# Substitutions at the interface of a minibinder and a copper(I)-binding protein

The target was the copper(I)-binding protein of Mesocricetibacter intestinalis.

Target sequence: MYLYSLFGESGRAYRRHSPVMFLFKGALKKTWRFLTALFLTAFYALPLQAAMEVSGVSVFAVEAHQPTAIFMRLHNLGEEGVNLVMAESDLSTRLELHGSRQGHMHALNAIEIPAQASVELKRGGLHIMLFDVEKTLHKGESMPLTLYFDNGEVIKTAAQVIGD

Starting minibinder sequence: MTSQERALSILAGLRRGAEKVRDNNPEAYREFIALIDEYERLIRENPDRADEIMREFQRSPDFVGLLRRLRAAA

Here is the predicted structure of the unmutated complex.
Amino acid sequence: MYLYSLFGESGRAYRRHSPVMFLFKGALKKTWRFLTALFLTAFYALPLQAAMEVSGVSVFAVEAHQPTAIFMRLHNLGEEGVNLVMAESDLSTRLELHGSRQGHMHALNAIEIPAQASVELKRGGLHIMLFDVEKTLHKGESMPLTLYFDNGEVIKTAAQVIGD
Amino acid sequence: MTSQERALSILAGLRRGAEKVRDNNPEAYREFIALIDEYERLIRENPDRADEIMREFQRSPDFVGLLRRLRAAA
Repeated sequence: MYLYSLFGESGRAYRRHSPVMFLFKGALKKTWRFLTALFLTAFYALPLQAAMEVSGVSVFAVEAHQPTAIFMRLHNLGEEGVNLVMAESDLSTRLELHGSRQGHMHALNAIEIPAQASVELKRGGLHIMLFDVEKTLHKGESMPLTLYFDNGEVIKTAAQVIGD
Repeated sequence: MTSQERALSILAGLRRGAEKVRDNNPEAYREFIALIDEYERLIRENPDRADEIMREFQRSPDFVGLLRRLRAAA
């Protein structure tokens, strides 16, 4: 009679592994759904971020009705290339996007900023020409500037007036 | 890339960007798209003048005024 109790039922009751297997499957399913929801939420958040960042905006000091140059760093946080297509300021009727080739300045229709890249507008390279400022720009002043990108972004900033 | 291809690519980008902000000013949107359509036609008809035509577009009071109206923050 006691041989009954020791062999049959104790060994079979040790099939606890099956409950652990079902729990693991269930936990994996739940984890999978959470990862899917997290992925969709992350996708949802991307459209709320600005693609373009602008920093280091400066302009050379200049007497009224003379030309000057604007410099900056443009960083594209987005997944697609973006073009700067226009710049404007209340202090001038004419701003142009310019490049330099073989030491010669030339007008550009756009400045392209590749996806996930930075482009620097600097002396001797890409820059914004400002023709005929309406008033003298003194070192230490700030000049309002608006930048327009082909992706629909508009960035309102200010250029720091610097000595050349 | 040819001057025509660059100009048309910029205009295509401006069209897509305007669509994203169309509801800011639907009248300015319609006028802006009509202006883009006109200049796309001019550039296609005059590929050797594409850069000149594009500069005239971007300097025009119509482009500047419409871009401001369409992309102005409320």

All structures and effects on binding described here were computed, and none was measured.

## The surface around target M86 and N109

The first design changed R to M at position 55, in helix 3 of the binder, where the arginine had only grazed target A107 and N109. It outperformed the starting sequence in silico and became the working design. M55 rested against target A107, whose methyl group probably suited a nonpolar neighbour better than a charged one.

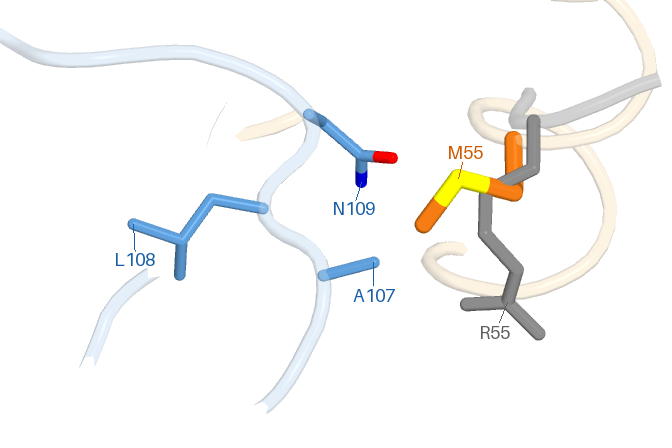
R to M at position 55, with the old side chain in gray, the new one in orange, and target A107, L108 and N109 in blue. These views use one predicted model apiece and draw its polar contacts as dashes; the discussion ignores those that don't recur across predictions.

In helix 1, binder I10 lay against the target loop residues N109 and A110. The substitution of I to H at position 10 scored far below the working design and was discarded. The binder could no longer be placed reliably, perhaps because a flat, polar ring fitted the loop less well than a branched hydrocarbon.

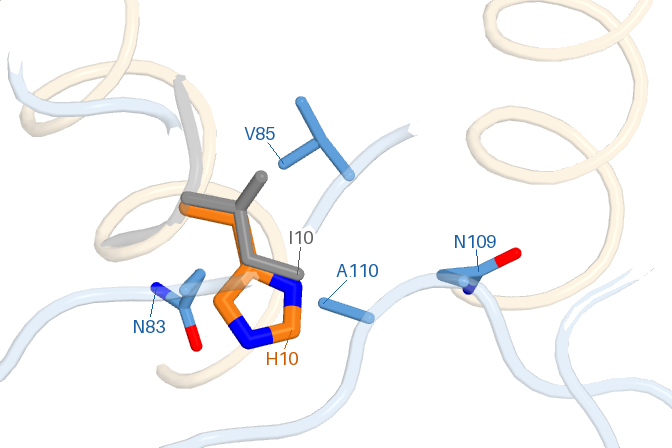
I to H at position 10, overlaid on the earlier complex, with target N83, V85, N109 and A110.

The next design changed L to A at position 67, in helix 4, where the leucine touched both target M86 and Y148. It ranked far lower and was not kept. Alanine reached only Y148, the binder shifted, and binder R71 lost its hydrogen bond to the backbone of target F149. Although binder D51 gained a bond to target N109, a side chain large enough to span both hydrophobic residues seemed to matter more.

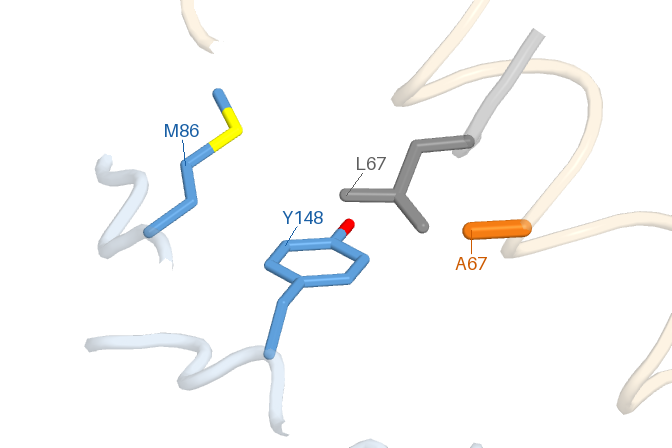
L to A at position 67, beside target M86 and Y148.

Binder Q58, in helix 3, leaned on target N109 and hydrogen-bonded to the backbone of V85 and N109. Changing Q to K at position 58 was predicted to destabilize the complex greatly, so glutamine stayed. Lysine bonded to the backbone of target V85, L108 and N109, but binder I10, L14 and V64 lost their respective contacts with target A110, V85 and M86. The neutral amide may have satisfied the backbone while allowing closer packing around it.

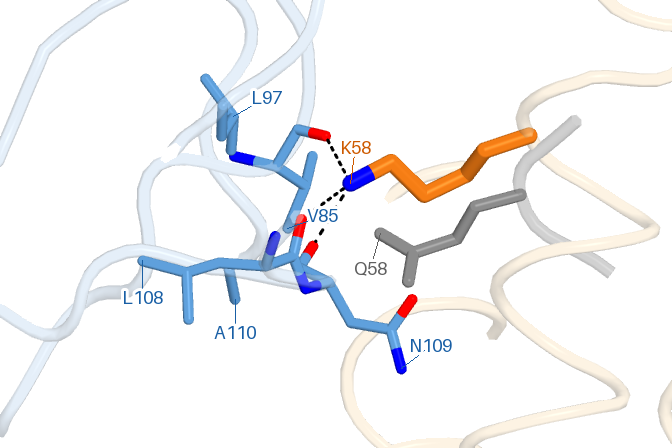
Q to K at position 58, among target V85, L97, L108, N109 and A110.

## Helices 1 and 4 near target D150 and E88

Another design changed L to M at position 14, in helix 1, where the leucine sat against target V85 and D150. The predicted effect was strongly negative, and the substitution was dropped. No dependable arrangement of the complex emerged. Since methionine is also hydrophobic, the site appeared to depend on shape as well as nonpolar character.

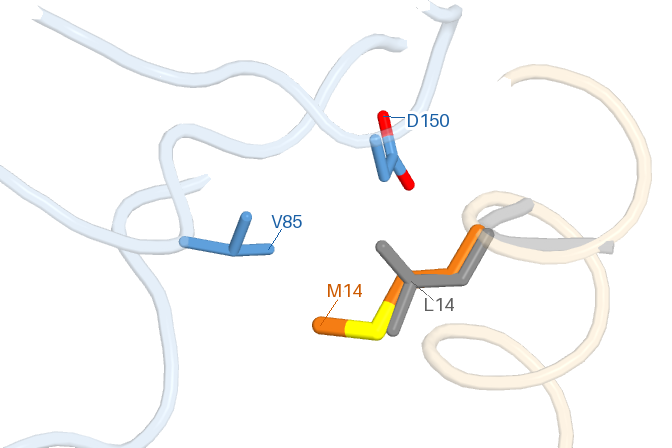
L to M at position 14, superimposed on the earlier complex, with target V85 and D150.

Binder R16, also in helix 1, had no consistent contact with the target. With R to H at position 16, the design underperformed by a wide margin in silico and was set aside. Histidine brushed target G152 in a repositioned binder, whose I10 exchanged target A110 for V85, while L14 parted from target D150 and Q58 stopped resting on target N109. The contacts did not explain why this position influenced the placement.

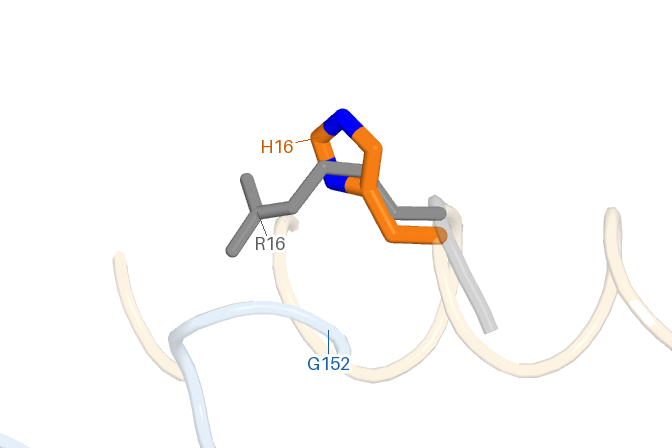
R to H at position 16 near target G152, with the old binder overlaid on the new placement.

The substitution of R to Q at position 68 involved a helix 4 arginine that formed a salt bridge with target E88. This design ranked far below the working design, which was retained. Glutamine made only glancing contact with target Y148, and the binder moved, separating its L14 from target V85 and breaking the bond from its R71 to target F149. The charge pair had probably helped to hold helix 4 in register.

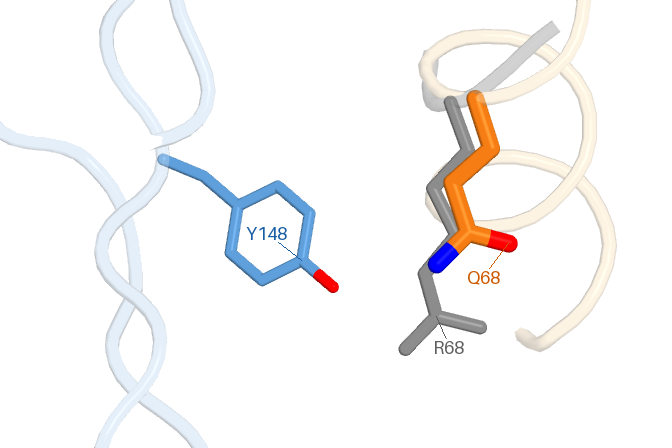
R to Q at position 68 near target Y148, with the old binder superimposed on the new placement.

In helix 1, binder G17 lightly touched the target loop formed by D150, N151 and G152. Substituting G to L at position 17 had a large negative predicted effect and was not carried forward. Leucine reached target Y148 and V154, and the displaced binder formed new hydrogen bonds, but its L14 lost both partners and its R71 lost the bond to target F149. The absence of a side chain had likely let the helix approach the loop closely.

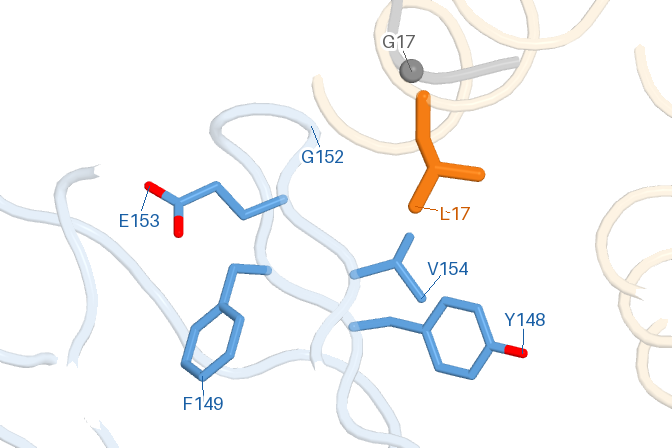
G to L at position 17, with target Y148, G152 and V154 and the old binder overlaid on the new placement.

Binder V64, in helix 4, was in contact with target M86. The design with V to D at position 64 scored far below the working design and was rejected. Its position on the target was uncertain, plausibly because a carboxylate next to methionine would shed water without finding a polar partner.

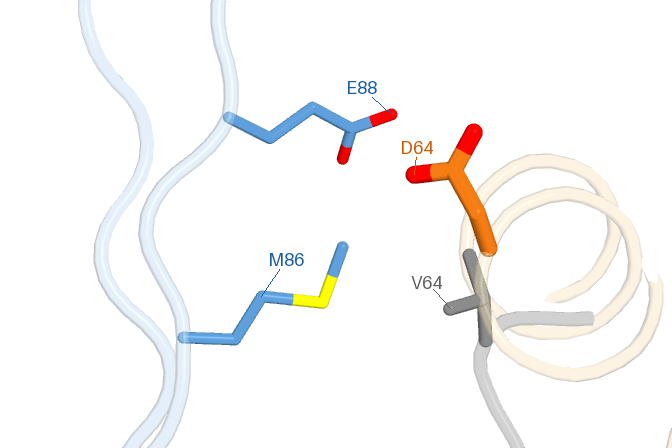
V to D at position 64, beside target M86 and E88.

The binder's salt-bridge partner for target E88 was then changed from R to E at position 68. This was predicted to destabilize the complex severely, and arginine remained. The model gave no trustworthy docking. Repulsion between the glutamates may have contributed, although the glutamine result suggested that losing the arginine was costly in itself.

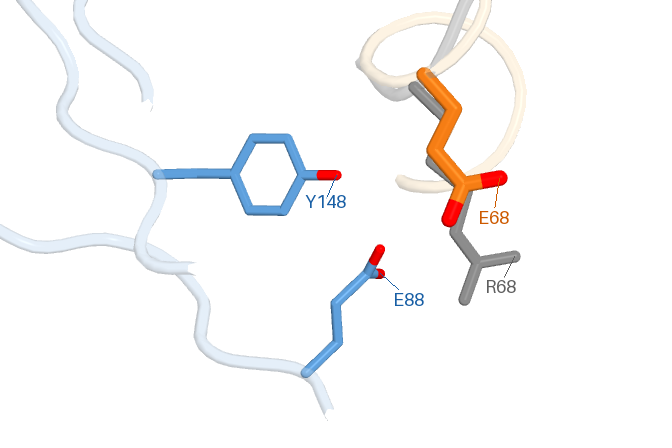
R to E at position 68, overlaid on the earlier complex, with target E88 and Y148.

The substitution of L to V at position 14 shortened the side chain that met target V85 and D150. The design ranked much lower and was discarded. It had no well-defined binding mode, possibly because valine was too short to span the two target residues.

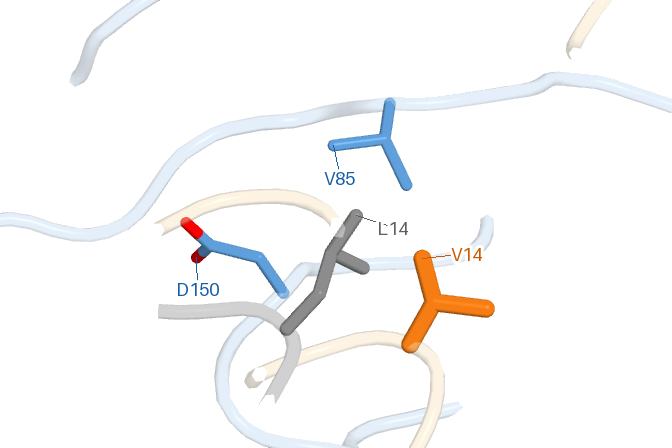
L to V at position 14, beside target V85 and D150.

## The target's 148–154 turn and the flanking charges

Binder R71, in helix 4, lay across target Y148, G152 and V154 and hydrogen-bonded to the backbone of F149. The design carrying R to V at position 71 greatly underperformed in silico and was not adopted. Valine still touched Y148 and V154 but lost G152 and the hydrogen bond. A small, branched side chain probably covered too little of this surface.

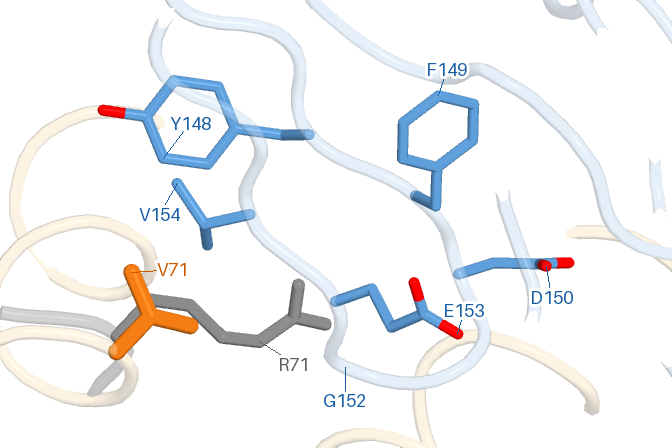
R to V at position 71, with target Y148, F149, G152 and V154.

Changing L to I at position 14 placed an isomer of leucine at the contact with target V85 and D150. The predicted effect was strongly negative, and leucine was kept. Isoleucine retained V85 but not D150, and binder R71 lost its bond to target F149. Together with methionine and valine, this pointed to a need for leucine's particular reach and branching.

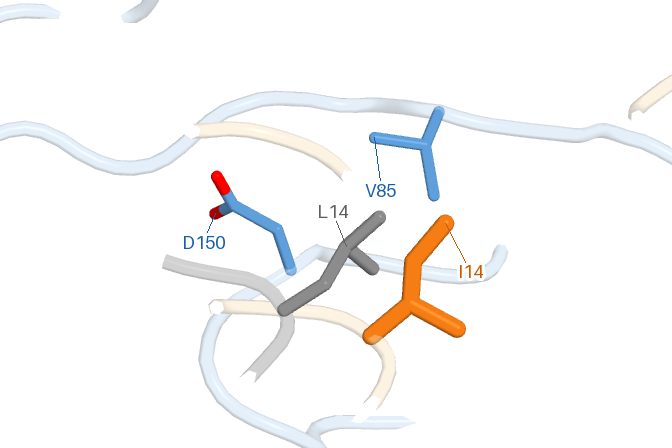
L to I at position 14, beside target V85 and D150.

Further along helix 1, binder K20 only skimmed target N151. The substitution of K to R at position 20 was predicted to stabilize the complex and joined M55 in the working design. Arginine formed a salt bridge with target E80 and a hydrogen bond to the backbone of N151. As the charge was unchanged, the gain likely came from the longer reach and multiple hydrogen-bond donors of the guanidinium group.

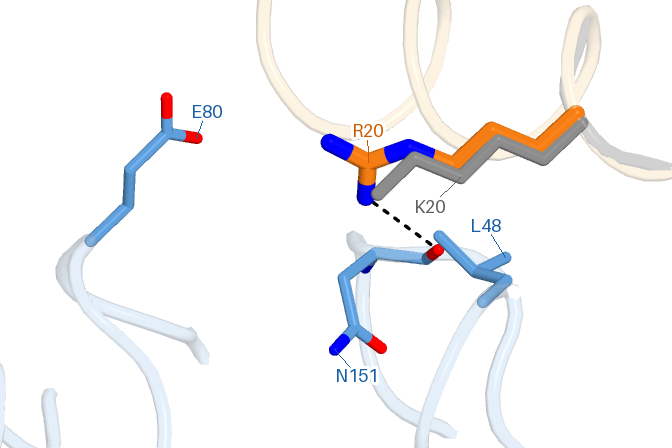
K to R at position 20, with target L48, E80 and N151.

In helix 3, binder R59 formed a salt bridge with target E96. With R to M at position 59, the design scored below the updated working design and was dropped. Methionine scarcely reached E96. Binder R20 gained contact with target L48, and binder Q58 gained a hydrogen bond to target N109, but these apparently did not repay the lost charge pair. The same exchange had been favored opposite an alanine, whereas here it faced an acid.

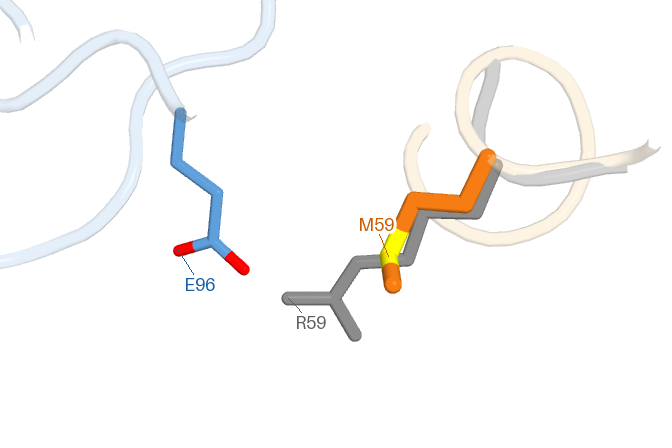
R to M at position 59, beside target E96.

In the working design, binder R71 now covered target Y148, G152 and V154 and bonded to the backbone of F149, G152 and E153. The substitution of R to F at position 71 ranked higher and was carried forward. Phenylalanine lay against Y148 and G152 without those hydrogen bonds, and binder V21 also came to touch target G152. A broad, flat ring seemed to compensate for the polar contacts, suggesting that valine had mainly lacked size and reach.

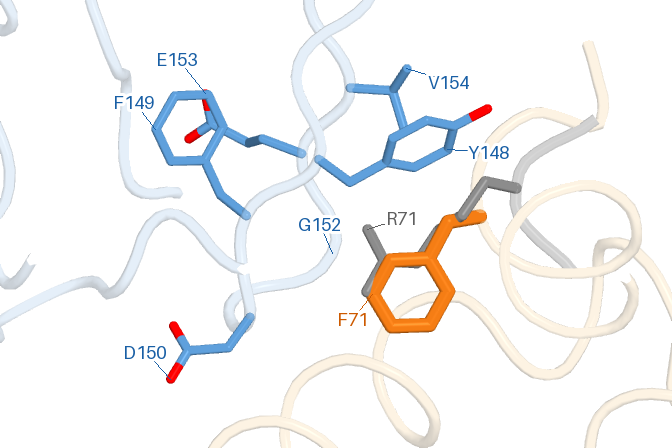
R to F at position 71, with target Y148, F149, G152, E153 and V154.

The substitution of L to D at position 14 put a carboxylate where leucine had met target V85 and D150. It scored far below the working design and was discarded. No convincing placement was found. Aspartate probably offered little to the nonpolar V85 and may have repelled D150, at a site that had not tolerated even conservative changes.

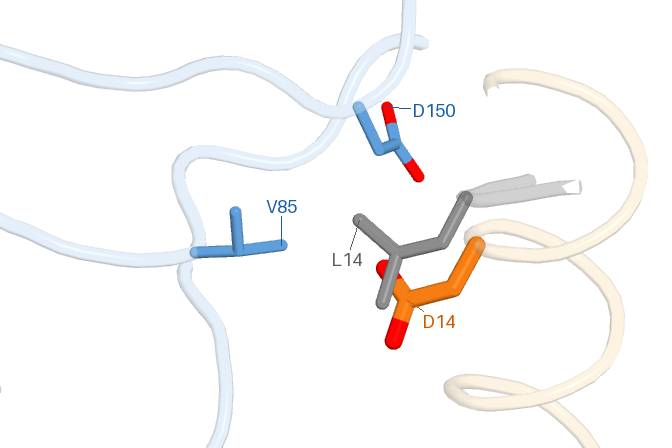
L to D at position 14, beside target V85 and D150.

## The interface as a whole

The best design combined R to M at position 55, K to R at position 20 and R to F at position 71. It far outperformed the starting sequence in silico, and its interface was modelled with confidence.

Final sequence: MTSQERALSILAGLRRGAERVRDNNPEAYREFIALIDEYERLIRENPDRADEIMMEFQRSPDFVGLLRRLFAAA

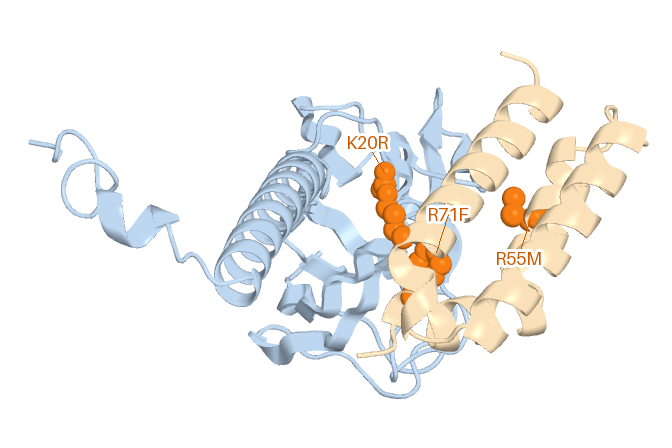
The whole final complex, with the target in pale blue, the binder in pale orange and the side chains that differ from the start as orange spheres.

The predictions favored a binder with closely fitted hydrophobic side chains: I10 against target N109 and A110, L14 against V85 and D150, M55 against A107, V64 and L67 against M86, and the broad ring of F71 against Y148 and G152. Around these, they favored binder arginines at positions 20, 59 and 68, paired respectively with target E80, E96 and E88. They also favored keeping binder Q58 against the target backbone, G17 beside the target's D150 loop and, for unclear reasons, R16. The changes they disfavored were polar or charged residues at the hydrophobic contacts, smaller side chains such as alanine at position 67 or valine at 71, bulk at 17, lysine at 58, loss of the salt bridges, and every tested replacement of L14.